The starting design was an 84-residue minibinder directed at the tRNA-specific adenosine deaminase from Mahella. All structures and outcomes described here were computed, and none was measured.

Target sequence: MSDKIDRLYKFMSEAIKEAELAAAEGEVPIGAVVAKGDEIIGRGHNQVEGLHDATAHAEMLAIRQAMAAINDWRLDGCELYTTLEPCAMCTGAMMLCRIEQLIYGAPDLKWGCAGTLYNLPRDRRFDRNIEIIAGIGEQRCEEMLKKFFENRRNDN

Starting binder sequence: GNVDFSKIKGIKITIRPYTGYRDPDDKRLFVRITLRLKDDPIPRYLYFSVINEDLEEIAKMTYEELLERVKDKALELIEDYLAQ

Co-folded model of the target and the binder:
């Protein structure tokens, strides 16, 4: 049990590092990693502004890197860690690529589809479901978002 | 309803005012449900919000009044979790 808790925070801390990179680049501080066993096989952070691409979410970039790293679209046995509750697009991607577990930090009260507005990964009507652990590092993840938007309001 | 609560050893409901990061006029009542499980030390969190909430009205309410306002939705989420 303590090994699983340590693992959850270990990989969430890596997603948080990605979120910090997003903030340093002027992006909304959202980060994600894909883990298989003890290895991170994909990383990403929000790049919507830099890439001019509304789909360039941390989760999508981490998933794409993971699939490339193993040369397969199937991420069986993989966990996805993300600092903010994923939206409908990202939850859909996780189901399609067979992510087995989703771990997220802060809820997204406006776009969250892993429990808040909808619970797409657990909806039994889909052919595949994803196990969810919410709230790992929640306070830190929420504080990064709050600080980012407060700083930008004050800079204007 | 007839939902089996045998897996749960504790439920905590946290209720606080919330203002949106991007839009300061986006005001809500934030609700987090913490489920303590009997056989798993990792707590489970469930979330929702009450949209268009008047924060000045909320500041006048006791916790018991706030809980009464959110309890039906909270129970719905807990029952959904236990049914999966």
């Amino acid at each position: 049990m303590s090994d699983k808790i340590d693992r959850l925070y270990k990989f969430m801390s890596e997603a948080i590092k990605e979120a910090e990179l997003a903030a340093a680049e002027g992006e909304v501080p959202i980060g994600a990693v894909v883990a298989k066993g003890d290895e991170i096989i994909g990383r990403g952070h929000n790049q919507v502004e830099g890439l001019h691409d509304a789909t360039a979410h941390a989760e999508m970039l981490a998933i794409r890197q993971a699939m490339a790293a193993i040369n397969d679209w199937r991420l069986d046995g993989c966990e996805l860690y993300t600092t903010l509750e994923p939206c409908a697009m990202c939850t859909g991607a996780m189901m399609l690529c067979r992510i087995e577990q989703l771990i997220y930090g802060a809820p997204d009260l406006k776009w969250g589809c892993a429990g808040t507005l909808y619970n797409l990964p657990r909806d039994r009507r889909f052919d595949r479901n994803i196990e969810i652990i919410a709230g790992i590092g929640e306070q830190r993840c929420e504080e990064m978002l709050k600080k980012f938007f407060e700083n930008r309001r004050n800079d204007n | 309803g007839n939902v089996d609560f045998s897996k749960i050893k504790g439920i905590k409901i946290t209720i606080r005012p919330y203002t949106g990061y991007r839009d300061p006029d986006d005001k809500r009542l934030f609700v987090r449900i913490t489920l303590r499980l009997k056989d798993d030390p990792i707590p489970r969190y469930l979330y929702f919000s009450v949209i268009n909430e008047d924060l000045e009205e909320i500041a006048k309410m006791t916790y018991e009044e706030l809980l009464e306002r959110v309890k039906d939705k909270a129970l719905e989420l807990i029952e959904d979790y236990l049914a999966q």

Three binder strands lay against the target around its Pro107, Leu109 and Glu138. At the edges, binder Tyr21 rested on target Leu145, Lys146 and Phe149, binder Ile42 met Lys4, Ile5 and Leu8, and the binder's terminal Gln84 reached Arg122. Every mutation below was made in the binder and judged against the current lead, initially this starting design.

## Design 1: p.Tyr47Ile

Binder Tyr47, on the third strand, lay against target Tyr104, Pro107 and Glu138 and hydrogen-bonded to Glu138. The p.Tyr47Ile variant was predicted to engage the target far less strongly than the current lead did. It could not be placed reliably on the target. Isoleucine keeps hydrophobic character, but probably lacked the reach and the hydroxyl needed here.

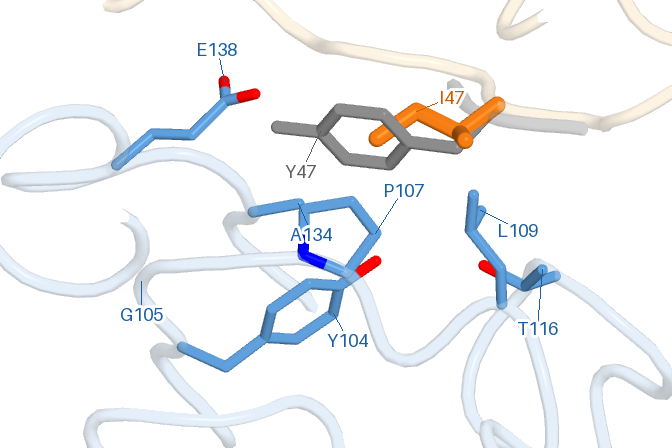
p.Tyr47Ile laid onto the earlier design's pose, with the old side chain gray, the new one orange and target residues, including Tyr104, Pro107 and Glu138, blue. Here and below, any dashes link polar atoms that lie close in one sampled model; the text follows the consensus of the predictions, so the two can differ.

## Design 2: p.Tyr18Glu

Binder Tyr18, on the first strand, rested on target Leu109. In predicted binding, p.Tyr18Glu versus the current lead gave a large advantage to the lead. Glu18 still touched Leu109 and formed a salt bridge with target Lys146, while binder Tyr21 and Pro24 gained contacts. These apparently could not make up for replacing an aromatic ring with a charge beside a hydrophobic residue.

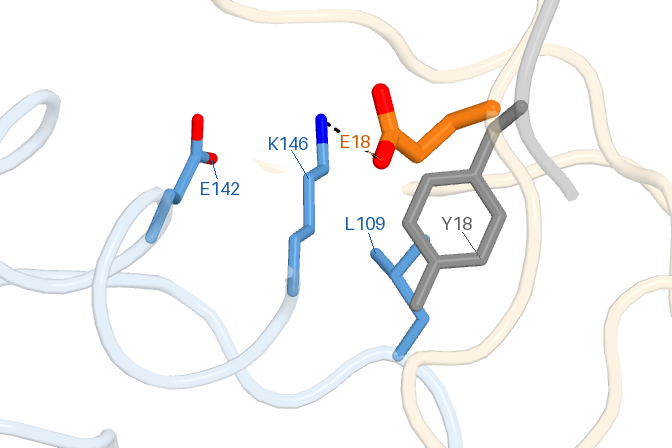
p.Tyr18Glu with target Leu109, Glu142 and Lys146.

## Design 3: p.Arg16Glu

Binder Arg16, also on the first strand, formed a salt bridge with target Glu142. With p.Arg16Glu, the prediction was a much worse binder. No dependable bound arrangement emerged. Reversing the charge likely turned an attraction to Glu142 into repulsion.

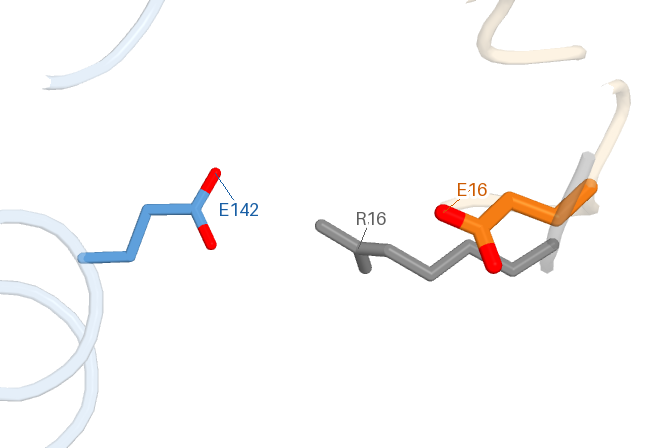
p.Arg16Glu with target Glu142.

## Design 4: p.Leu77Lys

Binder Leu77, on the second helix, had no consistent contact with the target. Carrying p.Leu77Lys, the binder was predicted to bind better than the current lead. Lys77 hydrogen-bonded to the backbone of target Gly115 and Thr116, although binder Arg28 lost its bond to the Leu109 backbone. The long side chain and its amino group probably supplied a new anchor on this target loop. This design became the current lead.

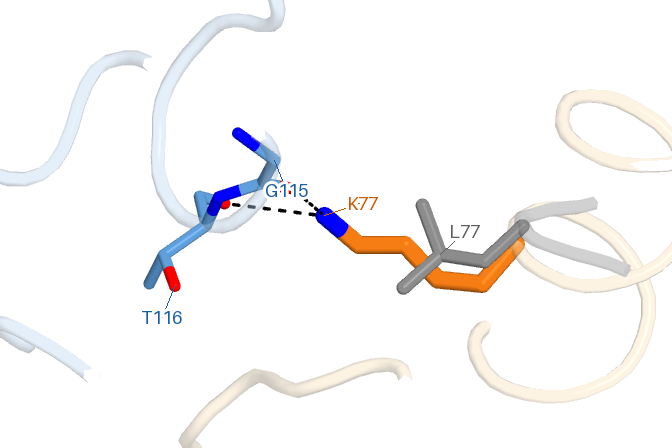
p.Leu77Lys with target Gly115 and Thr116.

## Design 5: p.Tyr47Gln

In the new lead, binder Tyr47 still touched target Tyr104 and Pro107 and bonded to Glu138. With p.Tyr47Gln included, the binder was expected to underperform the current lead. Gln47 kept contact with Pro107 and hydrogen-bonded to target Tyr104 and Thr116, and binder Arg22 and Pro24 gained contacts with target Arg153. The new interactions seemed a poor exchange for the ring and the Glu138 bond.

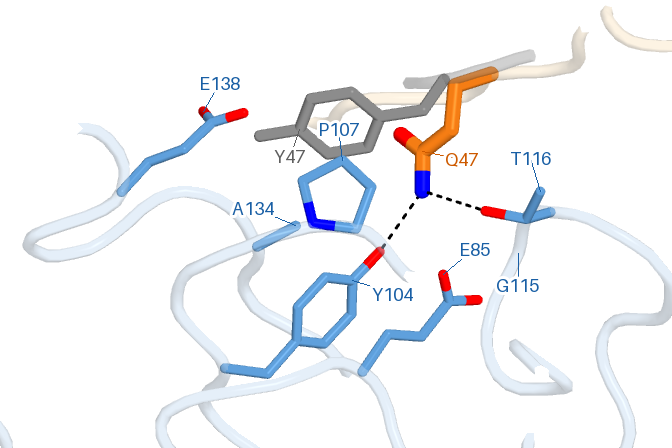
p.Tyr47Gln with target residues including Tyr104, Pro107, Thr116 and Glu138.

## Design 6: p.Tyr47Phe

This mutation removed only the hydroxyl of binder Tyr47, the group suited to bonding with target Glu138. Predicted affinity with p.Tyr47Phe was greatly diminished versus the current lead. Phe47 lay against target Pro107, Ala134, Gly135 and Glu138, but lost the hydrogen bond and the Tyr104 contact. A ring alone appeared insufficient, perhaps because it left the nearby carboxylate without this polar partner.

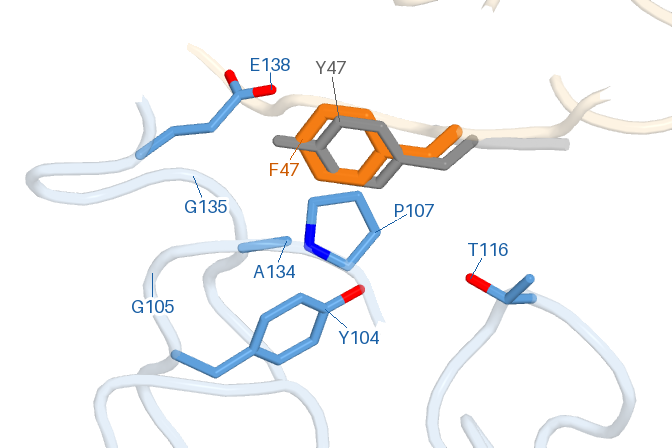
p.Tyr47Phe with target residues including Tyr104, Pro107, Ala134, Gly135 and Glu138.

## Design 7: p.Ala83Asp

Binder Ala83, at the end of the second helix, only grazed target Arg124. The p.Ala83Asp variant was predicted to engage the target about as strongly as the current lead did, and it was not kept. Asp83 made a salt bridge and a backbone hydrogen bond with Arg124. Such pairs may add little at an interface's edge, where water competes for them.

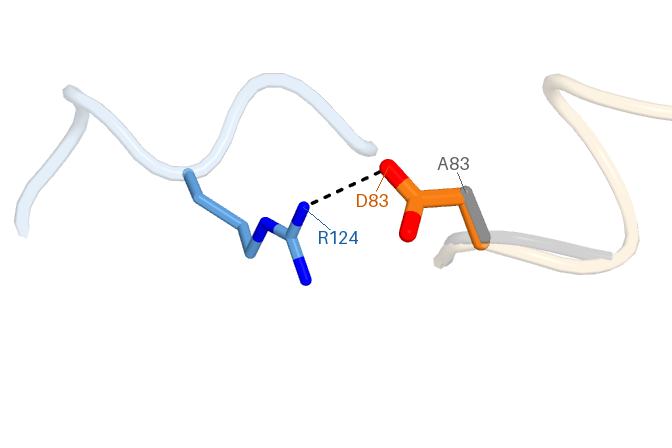
p.Ala83Asp with target Arg124.

## Design 8: p.Tyr18Asp

Here aspartate replaced the ring of binder Tyr18 that covered target Leu109. Comparing p.Tyr18Asp with the current lead, predicted binding strongly favored the lead. The short Asp18 hardly reached Leu109, though binder Pro24 gained contact with target Arg153. Together with the glutamate result, this suggested that Leu109 is better served by a large, uncharged neighbor.

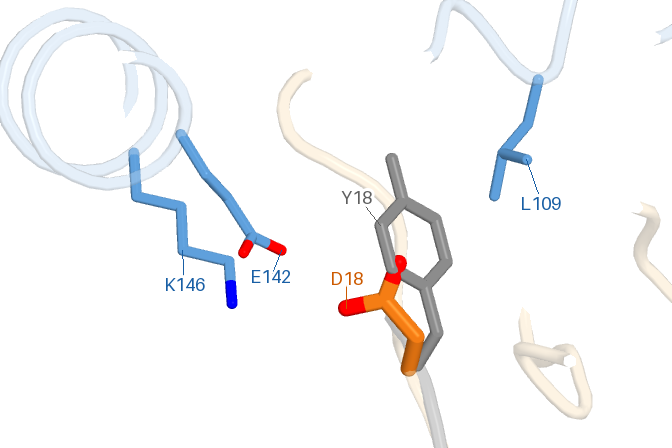
p.Tyr18Asp with target Leu109, Glu142 and Lys146.

## Design 9: p.Tyr47His

A smaller polar ring replaced binder Tyr47, the partner of target Tyr104, Pro107 and Glu138. The p.Tyr47His mutation gave a far worse binder in the prediction. His47 touched Pro107 and bonded to target Thr116, while binder Lys77 lost its own Thr116 bond and Ser49 left Leu109. A new salt bridge between binder Arg44 and target Glu131 did not rescue it. Of the residues tried, only tyrosine seemed able to stack against Tyr104 and bond to Glu138.

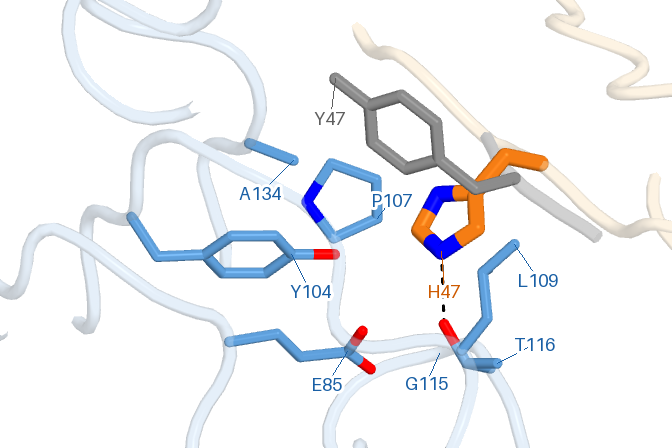
p.Tyr47His with target residues including Tyr104, Pro107 and Thr116.

## Design 10: p.Lys77Arg

Binder Lys77 donated hydrogen bonds to the backbone of target Gly115 and Thr116. Carrying p.Lys77Arg, the binder was expected to bind much like the current lead, which stayed in place. Arg77 bonded to the same residues, suggesting that either long, positively charged donor suits this loop.

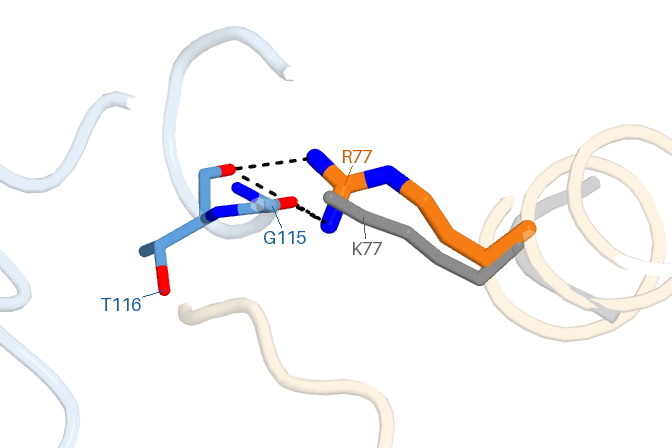
p.Lys77Arg with target Gly115 and Thr116.

## Design 11: p.Arg28Met

Binder Arg28, on the second strand, only brushed target Leu109 and Lys110 in the current lead. With p.Arg28Met included, the binder was predicted to track the lead closely, and the mutation was not adopted. Met28 settled against Leu109. That hydrophobic contact was apparently worth about as much as the loosely engaged arginine.

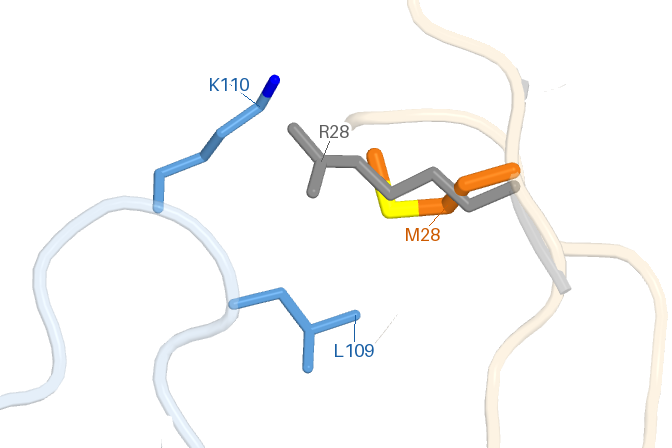
p.Arg28Met with target Leu109 and Lys110.

## Design 12: p.Arg32Lys

Binder Arg32, further along the second strand, formed a salt bridge with target Glu138. With p.Arg32Lys, predicted affinity stayed at about the level of the current lead, which was retained. Lys32 preserved the bridge, so the positive charge probably mattered more than the shape of the group carrying it.

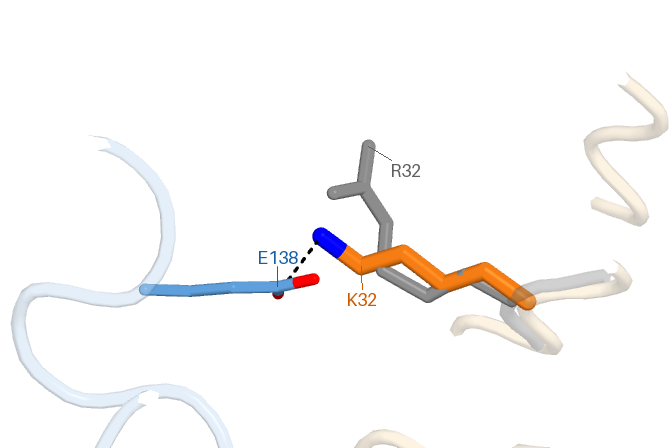
p.Arg32Lys with target Glu138.

## Design 13: p.Ala83Val

Valine added hydrophobic bulk where binder Ala83 lightly touched target Arg124. The p.Ala83Val variant was predicted to engage the target roughly as strongly as the current lead did, and it was set aside. Val83 found no lasting partner, and binder Gln84 lost its hydrogen bond to target Arg122. Contacts at this end of the chain seemed to count for little.

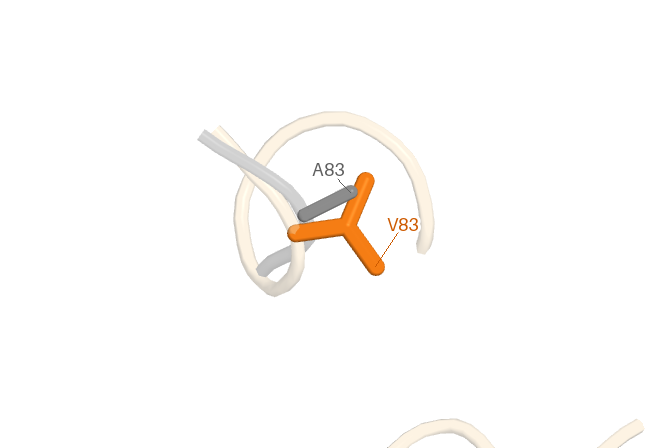
p.Ala83Val, with no target residue close enough to be drawn.

## Design 14: p.Arg16Ile

This mutation put an uncharged, branched residue in place of binder Arg16, the salt-bridge partner of target Glu142. In predicted binding, p.Arg16Ile versus the current lead gave the advantage to the lead. Ile16 made no stable target contact, and binder Ile42 lost touch with target Leu8. Removing the charge appeared less costly than reversing it had been, consistent with a useful attraction to Glu142.

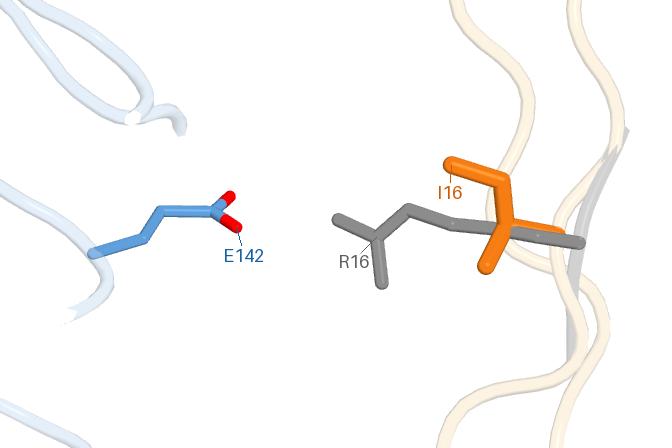
p.Arg16Ile with target Glu142.

## Design 15: p.Phe30Tyr

Binder Phe30, on the second strand, lay against target Pro107 and Leu109. With p.Phe30Tyr, the prediction was a better binder. Tyr30 gave up the Pro107 contact but stayed on Leu109 and hydrogen-bonded to target Glu138. Binder Arg28 regained its packing and backbone bond with Leu109, although Arg16 now sat near the like charge of target Lys146. The added hydroxyl probably helped by giving Glu138 another partner while the ring still covered Leu109. This design became the current lead.

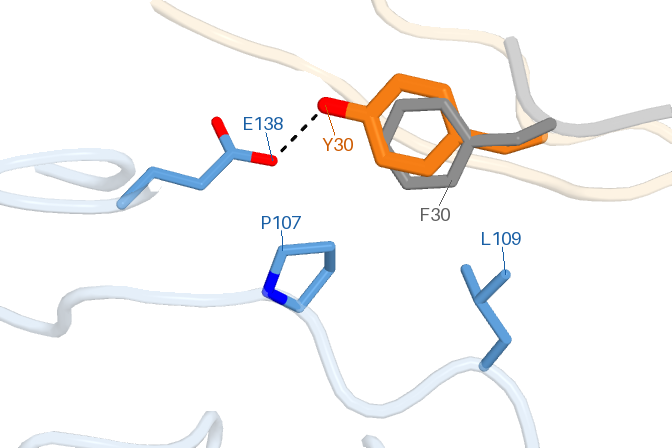
p.Phe30Tyr with target Pro107, Leu109 and Glu138.

## Design 16: p.Ala83Lys

In this lead, binder Ala83 made a backbone hydrogen bond with target Arg124. Carrying p.Ala83Lys, the binder was predicted to bind about as well as the current lead, so the mutation was not carried forward. Lys83 had no persistent contact, and binder Gln84 also lost its backbone bond to Arg124. Acidic, hydrophobic and basic replacements had all made little difference, pointing to a tolerant position.

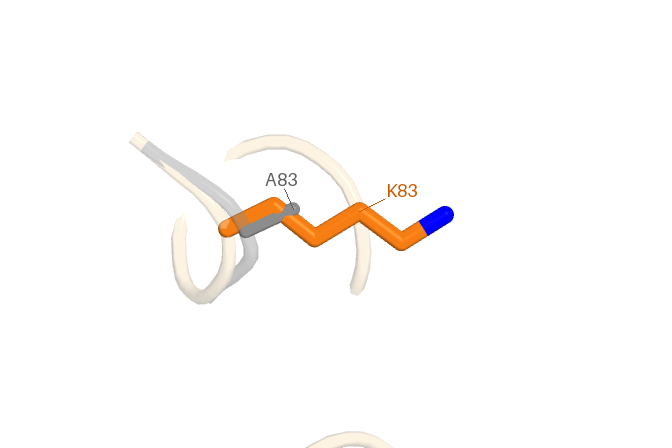
p.Ala83Lys, with no target residue close enough to be drawn.

## The final design

The best design overall was design 15, p.Phe30Tyr+p.Leu77Lys. It was predicted to bind far better than the starting design, and its interface was modelled with confidence.

Final binder sequence: GNVDFSKIKGIKITIRPYTGYRDPDDKRLYVRITLRLKDDPIPRYLYFSVINEDLEEIAKMTYEELLERVKDKALEKIEDYLAQ

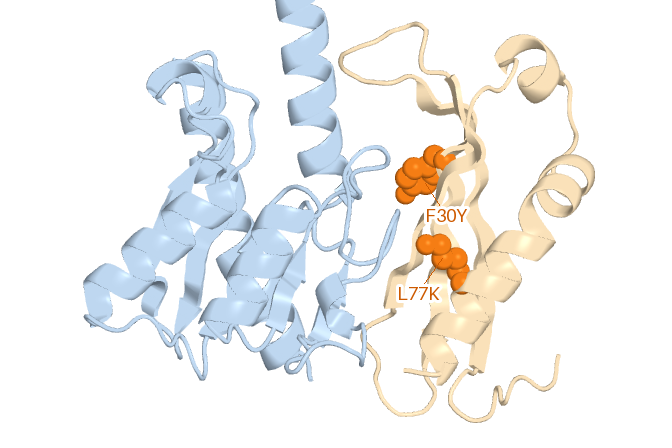
The whole final complex, with the target pale blue, the binder pale orange and the side chains changed from the start as orange spheres.

For this target, the predictions favor aromatic rings around its Pro107 and Leu109, with polar partners for its Glu138. That means tyrosine at binder positions 47 and 30, where the hydroxyls bond to Glu138, and keeping Tyr18 over Leu109. They also favor arginine at binder position 16 for target Glu142, and lysine or arginine both at 32 for Glu138 and at 77 for the Gly115 and Thr116 backbone. Binder Tyr21, Ile42 and Tyr45 provided further packing but were never varied, while positions 28 and 83 tolerated the changes tried. The predictions argue against replacing Tyr47, even with phenylalanine, against acidic residues at 16 or 18, and against trading central aromatic contacts for salt bridges at the edge.